A tyrosine on one helix of the target, a Sel1 repeat family protein, lay where two loops of a nanobody met, with hydrophobic side chains from both CDR2 and CDR3 resting against it. That 118-residue nanobody was the starting point for a series of substitutions.

The target sequence: MARLELSSHGIEESTDYGSTPDALFQLGLRYCVGRDVDIDLVEAHKWFNLAAMRGNDDAKQYRSEISREMSKIQISRAQRLAREWITKH

The starting nanobody: EVQLVESGGGVVQPGGSLRLSCAASGFTVSGANIAWYRQAAGIERELIASIIGSKYILYVDSVKGRFTISRDNSENTMYLQMNSLRAEDTGLYYCARLYLFRPDRNYWGQGTLVTVSS

Modelled complex:
């Protein structure tokens, strides 16, 4: 009998934050759900932006959706933090 | 209206296993962001596992390799398989529907009690 169960082998969090678009995207998710950190939409937006720039297509969608829940000041902070991260990495 | 009903809690010895179920109504589990939380005595409710979108699975470090979150879309039910249980896993376990960018809107079940003791 076929068991309709979501695979437990979805994409798991990477610990290499500087190397892959999926790792950066999962950092954004971490701040959305509060996994071992306080929920912080500014940090989430920053990491979604960086992941999208490196080619993660899910991050493009999540960046757009999260922006609808953020103020212009919050978005500007997230964009500045992303730019600062790029200049250091 | 959204309803989440947890079941499968109970008393188990250390090293044992339990499978928690959460029957959902009022929304489709396959399209939702879902999670399990636990609350031990004197501690705030804490995230332990989540499925975000169709494929992103996140676990806290304390349960990685021991717990597995899953869902069965045909039954509109989510699950938590708990293996290698420890005394510190004792607590009230809640399933949740997450509103990822509006966590104040997260919806919770009533919880099911898991007791790990000799």
């Amino acid at each position: 009998m076929a068991r309709l169960e979501l695979s437990s082998h979805g994409i798991e969090e990477s610990t290499d934050y500087g190397s892959t678009p999926d790792a950066l995207f999962q950092l954004g998710l971490r701040y959305c759900v509060g996994r071992d950190v306080d929920i912080d939409l500014v940090e989430a937006h920053k990491w979604f932006n960086l992941a999208a720039m490196r080619g993660n297509d899910d991050a493009k969608q999540y960046r757009s959706e999260i922006s609808r829940e953020m103020s212009k000041i919050q978005i500007s902070r997230a964009q500045r933090l992303a730019r600062e991260w790029i200049t250091k990495h | 209206e959204v309803q989440l009903v947890e079941s499968g809690g109970g008393v188990v010895q250390p090293g044992g296993s339990l499978r928690l179920s959460c029957a959902a109504s009022g929304f489709t589990v396959s399209g939702a962001n879902i999670a399990w939380y636990r609350q031990a005595a004197g501690i705030e409710r804490e995230l332990i596992a989540s499925i975000i979108g169709s494929k992103y699975i996140l676990y806290v470090d304390s349960v990685k390799g021991r717990f597995t979150i899953s869902r069965d879309n045909s039954e509109n039910t989510m699950y938590l398989q708990m293996n290698s249980l420890r005394a510190e896993d004792t607590g009230l376990y809640y399933c949740a529907r997450l509103y990822l960018f509006r966590p104040d809107r997260n919806y919770w079940g009533q919880g099911t009690l898991v007791t790990v003791s000799s």

Every structure and outcome here was computed, and none was confirmed by experiment. Each step modified the best design so far, called the incumbent. Residues are numbered sequentially along each chain, without an antibody numbering scheme, which makes that tyrosine the target's Tyr62.

The first step was I52D in CDR2, where the binder's Ile52 lay against the target's Leu29, Val33 and Tyr62. The sequence containing I52D was predicted to bind far more loosely. No reliable pose emerged, plausibly because a carboxylate is costly to pull out of water and these hydrophobic neighbours offered little in return.

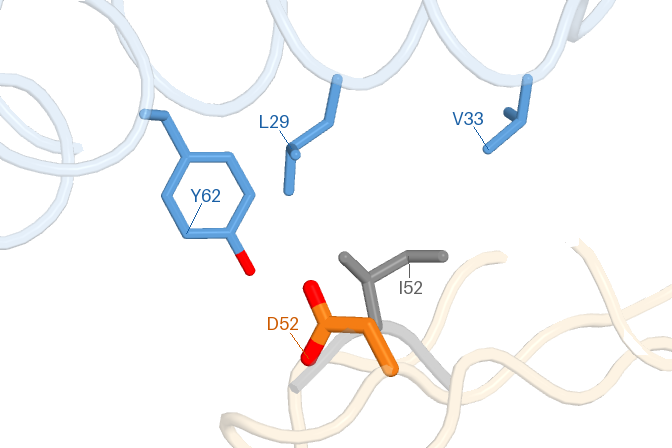
I52D near target Leu29, Val33 and Tyr62, overlaid on the earlier pose, with the old side chain gray, the new one orange and target residues blue. Dashes in these pictures mark polar contacts in a single prediction; the text counts only contacts that most of the models share.

Y56F/R102H changed two loops at once. In CDR2, Tyr56 had touched the target's Phe25, Leu29 and Asp58, hydrogen bonding to the last, while Arg102 in CDR3 had formed a salt bridge with target Glu69. The pair produced much weaker predicted binding and left the nanobody's placement uncertain. Phenylalanine lacks a hydroxyl and histidine is mostly neutral, so either lost polar link could have been responsible.

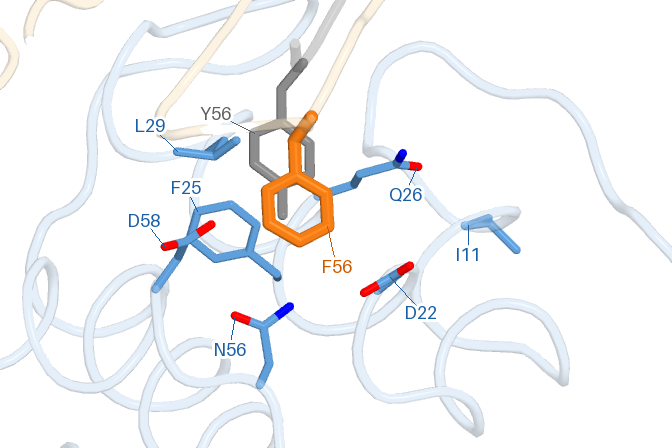
Y56F with target residues including Phe25, Leu29 and Asp58.

Next came F101V. The binder's Phe101, in CDR3, nestled among the target's Cys32, Phe48, Tyr62, Glu65, Ile66 and Glu69. This variant was computed to bind more weakly than the incumbent. Its pose was unresolved, but valine was probably too short to fill the space the ring had occupied.

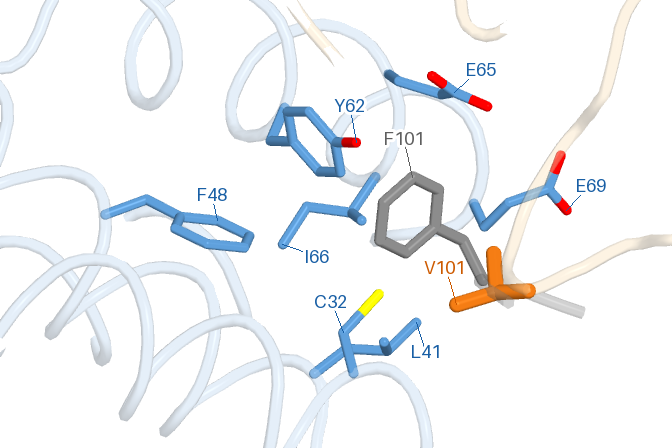
F101V among target Cys32, Phe48, Tyr62, Ile66 and their neighbours.

K55S/L100V replaced a CDR2 lysine that paired with target Asp58 and a CDR3 leucine that leaned on target Cys32 and Tyr62. With both in the binder, predicted affinity fell sharply, and no dependable complex formed in the model. Serine cannot make a salt bridge and valine has less reach than leucine, though the step could not separate these costs.

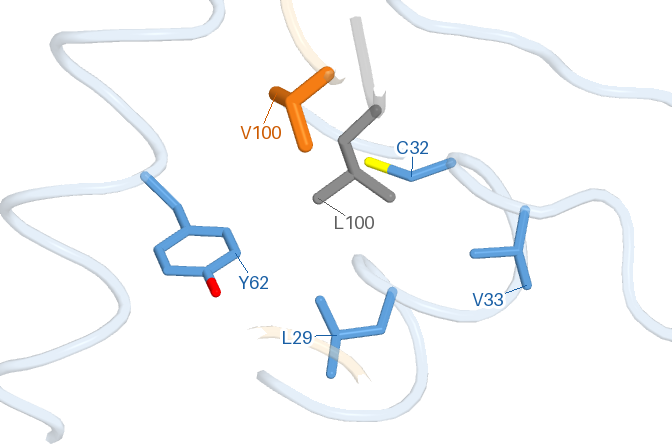
L100V overlaid on the earlier pose, beside target Leu29, Cys32, Val33 and Tyr62.

In CDR1, N33H altered an asparagine that had no consistent contact with the target. The resulting sequence was expected to bind more loosely, and it could not be placed with confidence. The contacts did not explain this loss.

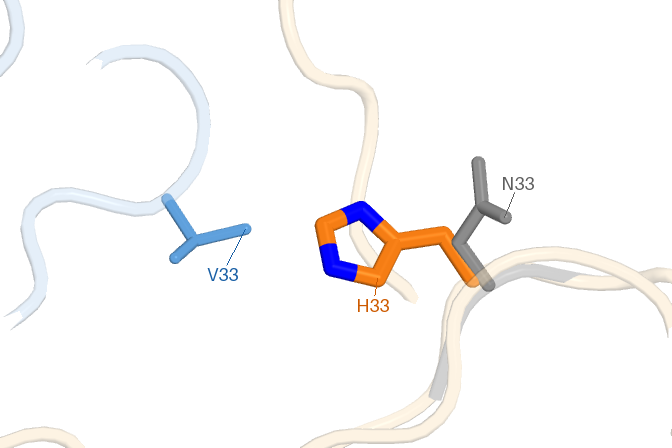
N33H overlaid on the earlier pose, near target Val33.

G53L/Y59Q made two substitutions in CDR2. Gly53 had only grazed target Tyr62, and Tyr59 had made a backbone hydrogen bond to target Arg35. Together they produced tighter modelled binding, and this variant became the incumbent.

Leu53 now packed against the target's Phe25, Asp58 and Tyr62, whereas Gln59 merely brushed its Arg35 and Asp36. The pose also shifted. The binder's Asn33 gained a hydrogen bond to target Tyr62, its Val60 reached target Asp36, and its Tyr56 traded packing against target Asp58 for Gln26. Filling the space beside a glycine was a plausible source of the gain, but neither substitution was tried alone.

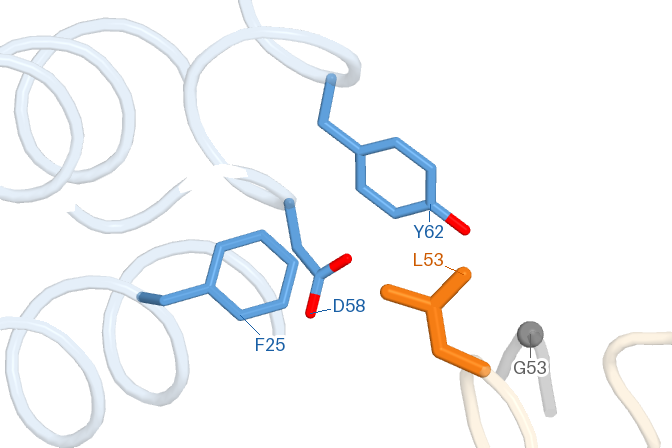
G53L with target Phe25, Asp58 and Tyr62.

L53Y then put an aromatic ring in place of the leucine lying against target Phe25, Asp58 and Tyr62. This binder was predicted to bind far more weakly than the incumbent. It had no trustworthy pose, perhaps because the long, rigid ring could not fit where leucine had.

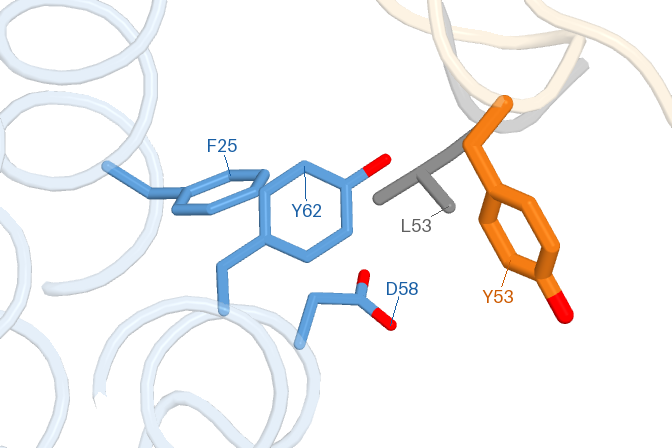
L53Y overlaid on the earlier pose, by target Phe25, Asp58 and Tyr62.

L53P exchanged the same leucine, with the same target neighbours, for proline. Computed affinity dropped steeply, and the binding geometry became unclear. Proline reaches less far and restricts the backbone, so it may have both removed packing and distorted CDR2.

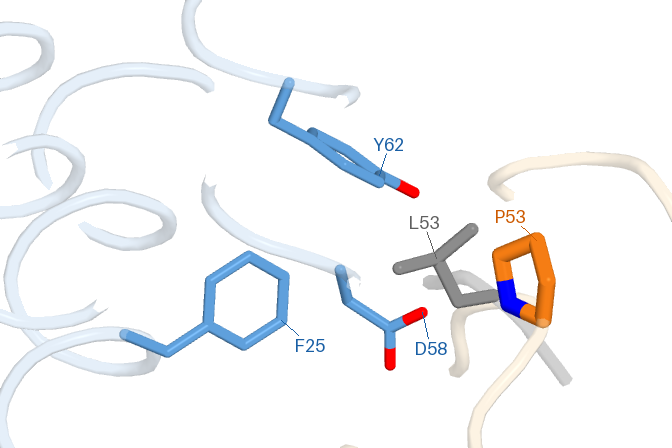
L53P next to target Phe25, Asp58 and Tyr62.

F101E/R102K returned to CDR3, where Phe101 occupied the pocket around target Phe48 and Ile66, and Arg102 paired with target Glu69. The sequence carrying both was modelled as binding much more loosely, without a settled pose. Lysine kept the positive charge, while glutamate brought a negative one toward a greasy pocket edged by target Glu65 and Glu69. That made F101E the likelier culprit, although its effect was not isolated.

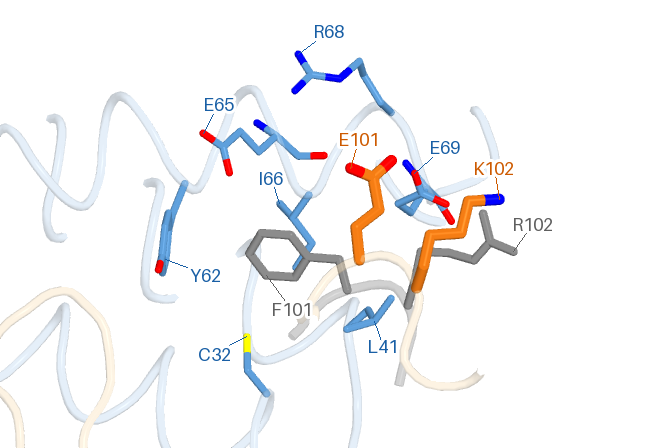
F101E/R102K overlaid on the earlier pose, near target Tyr62, Glu65, Ile66 and Glu69.

L58M changed a CDR2 leucine that touched the target's Leu29, Arg30 and Arg35. The result was weaker predicted binding. Methionine kept target Leu29 and Arg35 but exchanged Arg30 for Val33, and the binder's Gln59 gained a backbone hydrogen bond to target Arg35. Leucine's compact, branched shape may have suited this surface better than a more flexible chain.

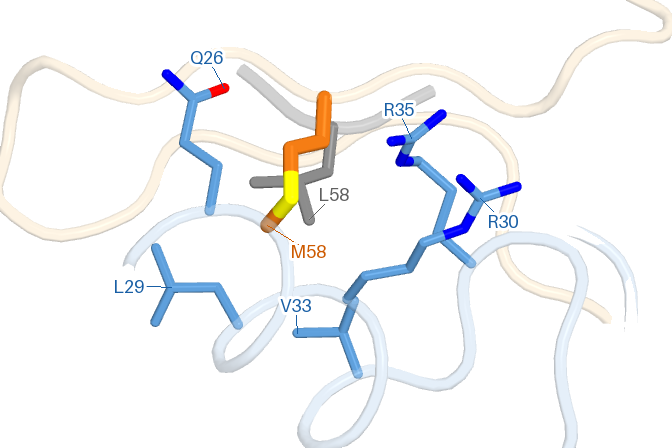
L58M with target Gln26, Leu29, Arg30, Val33 and Arg35.

R105K swapped one positive residue for another at a CDR3 position with no lasting target contact. This variant was computed to bind more strongly than the incumbent and took its place. Lys105 made no lasting contact either, so the interface offered no explanation.

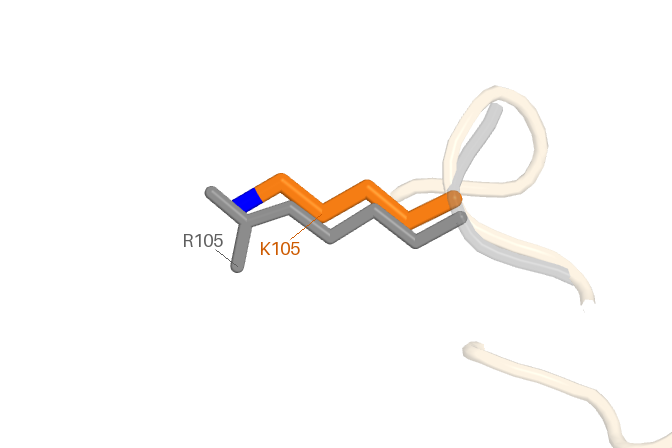
R105K, with no target residue close enough to draw.

Y99N, also in CDR3, replaced a tyrosine that did not steadily engage the target. With it in the binder, predicted affinity rose, and the substitution was carried forward alongside G53L/Y59Q and R105K. Asn99 likewise had no steady partner on the target. An effect on the loop's shape was conceivable, but the contacts did not reveal a cause.

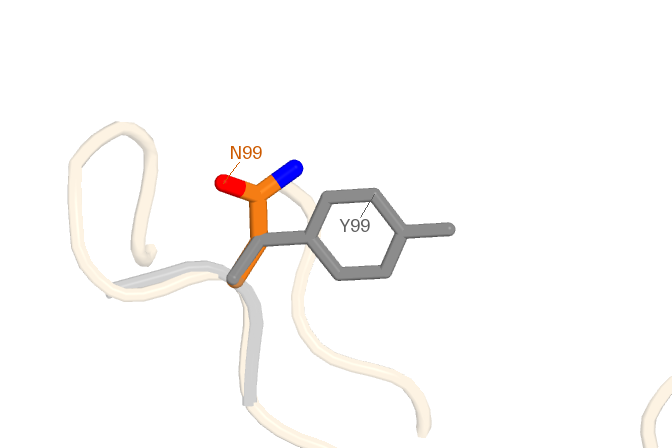
Y99N with the old binder overlaid on the new pose and no target residue close enough to draw.

L58R/F101Y altered two hydrophobic residues, the CDR2 leucine against target Leu29, Arg30 and Arg35 and the CDR3 phenylalanine in the pocket by target Phe48. The sequence containing them was predicted to bind far more loosely, and its position on the target was uncertain. The new arginine may have been repelled by the target's arginines, the new hydroxyl may have crowded the pocket, or both.

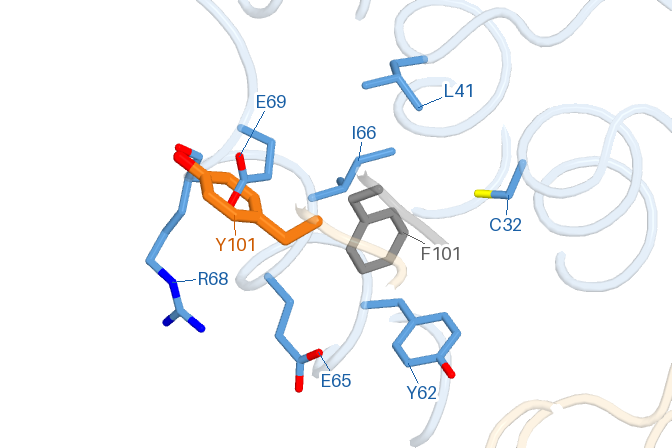
F101Y overlaid on the earlier pose, near target Cys32, Leu41, Tyr62 and Ile66.

S50L enlarged a CDR2 serine that only just reached target Val33. It produced much weaker computed binding, with no convincing pose. Leucine might seem a natural partner for valine, but there was probably too little room for it here.

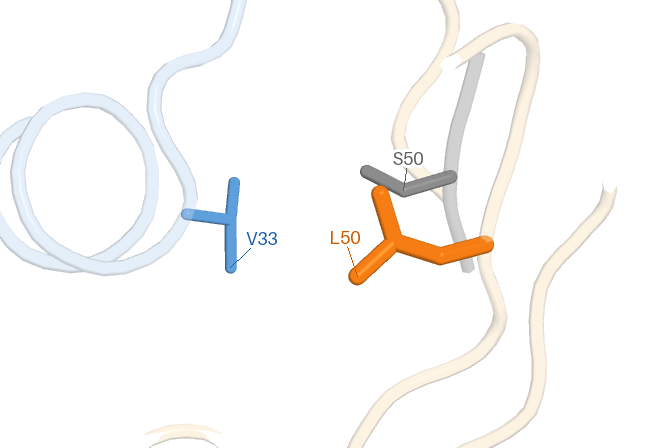
S50L beside target Val33.

L53I substituted an isomer for the CDR2 leucine that touched target Phe25, Asp58 and Tyr62. This binder was expected to bind more weakly than the incumbent. Isoleucine kept the same neighbours, while the binder's Tyr56 added packing and a hydrogen bond with target Asp22 and its Val60 met target Arg35. The added contacts did not translate into a better result, possibly because branching next to the backbone fitted this loop less comfortably.

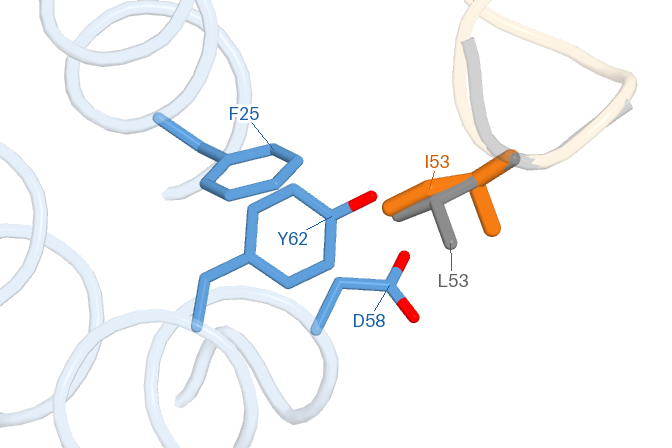
L53I with target Phe25, Asp58 and Tyr62.

F101D put aspartate in place of the CDR3 phenylalanine that sat among target Cys32, Phe48, Tyr62, Glu65, Ile66 and Glu69. The substitution produced far weaker predicted binding, and the model settled on no clear pose. A short, acidic side chain probably left the pocket unfilled while bringing a like charge close to the target's two glutamates.

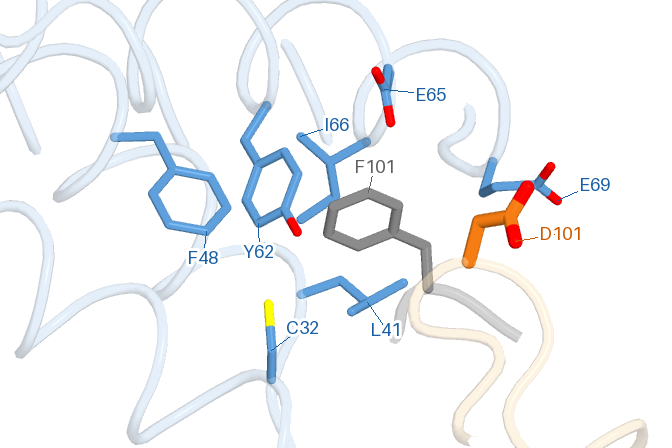
F101D overlaid on the earlier pose, among target Phe48, Tyr62, Glu65, Ile66, Glu69 and their neighbours.

L53K placed a positive charge where the CDR2 leucine rested on target Phe25, Asp58 and Tyr62. Predicted affinity held about level, and the incumbent kept its leucine. Lys53 lost target Phe25 but still packed against Asp58 and Tyr62, adding a salt bridge to Asp58 and a hydrogen bond to target Gln61. Elsewhere, the binder's Ile52 touched target Val33 and its Tyr56 hydrogen bonded to target Asp22. The new polar links may have offset the lost hydrophobic contact.

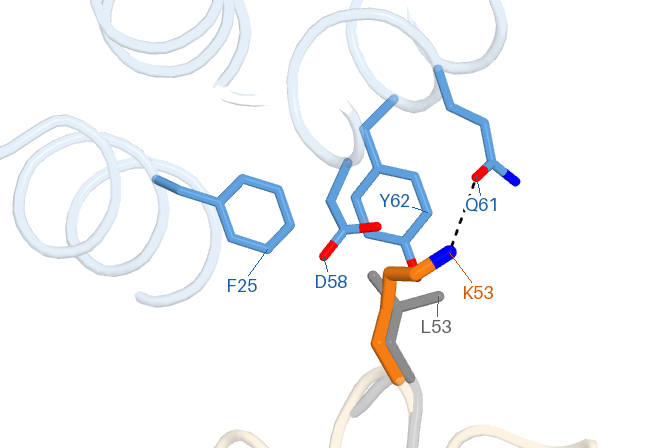
L53K with target Phe25, Asp58, Gln61 and Tyr62.

L53R/K55N changed that leucine together with the nearby CDR2 lysine, the salt-bridge partner of target Asp58. The sequence containing both was modelled as binding far more loosely. Arg53 touched target Tyr62 and hydrogen bonded to target Gln61, while Asn55 made no stable contact. The binder's Tyr56 gained a hydrogen bond to target Asp22, but its Leu100 lost target Cys32. Neither new residue paired with target Asp58, which may explain the drop, though the blame could not be divided between them.

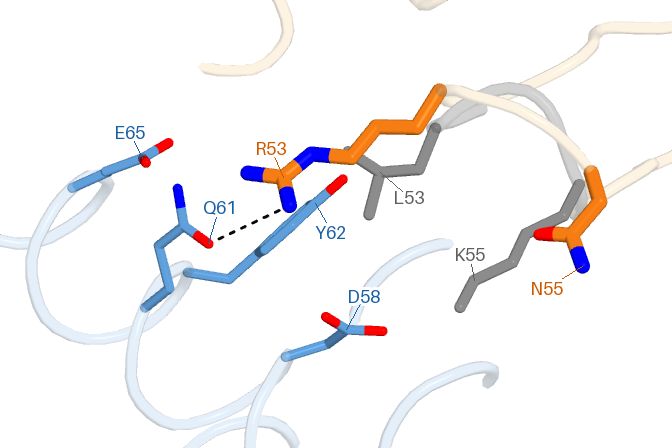
L53R/K55N with the old binder overlaid on the new pose, near target Asp58, Gln61, Tyr62 and Glu65.

The best design overall was the incumbent carrying G53L/Y59Q/Y99N/R105K. It was predicted to bind far more tightly than the starting nanobody, and its interface was modelled with confidence.

Its sequence: EVQLVESGGGVVQPGGSLRLSCAASGFTVSGANIAWYRQAAGIERELIASIILSKYILQVDSVKGRFTISRDNSENTMYLQMNSLRAEDTGLYYCARLNLFRPDKNYWGQGTLVTVSS

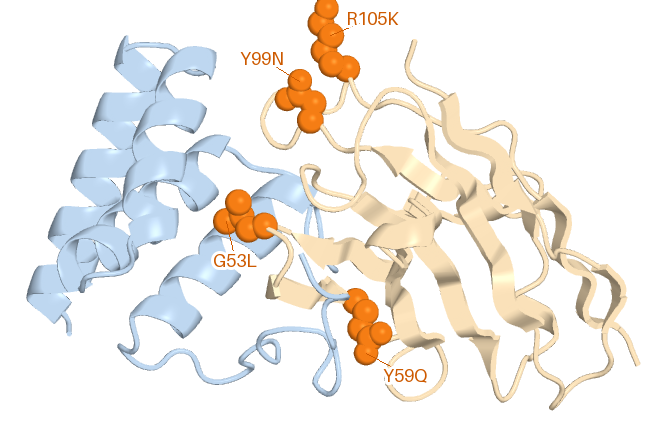
The whole final complex, with the target pale blue, the binder pale orange and side chains that differ from the start as orange spheres.

For this target, the predictions favored a closely fitted hydrophobic centre. In CDR3, that meant phenylalanine at 101 in the pocket lined by the target's Cys32, Phe48, Tyr62 and Ile66, flanked by the binder's Leu100 and Pro103. In CDR2, it meant Ile52, Tyr56 and Leu58 gathered around target Leu29. Binder position 53 did best with leucine or lysine, both non-aromatic chains that are unbranched near the backbone and reached target Asp58 and Tyr62.

Around that centre, the favored design matched charges, pairing binder Lys55 with target Asp58, binder Arg102 with target Glu69, and framework Asp61 with target Arg35, though none of these pairs was tested on its own. The binder's Asn33 supplied a hydrogen bond to target Tyr62, and its Asn99 and Lys105 were preferred for reasons the contacts did not show.

The predictions argued against acidic residues at binder positions 52 and 101, a small side chain at 101, extra bulk at 33 or 50, methionine at 58, and tyrosine, proline or isoleucine at 53. Hydrophobicity alone was not enough, because the side chain's shape also had to suit its place.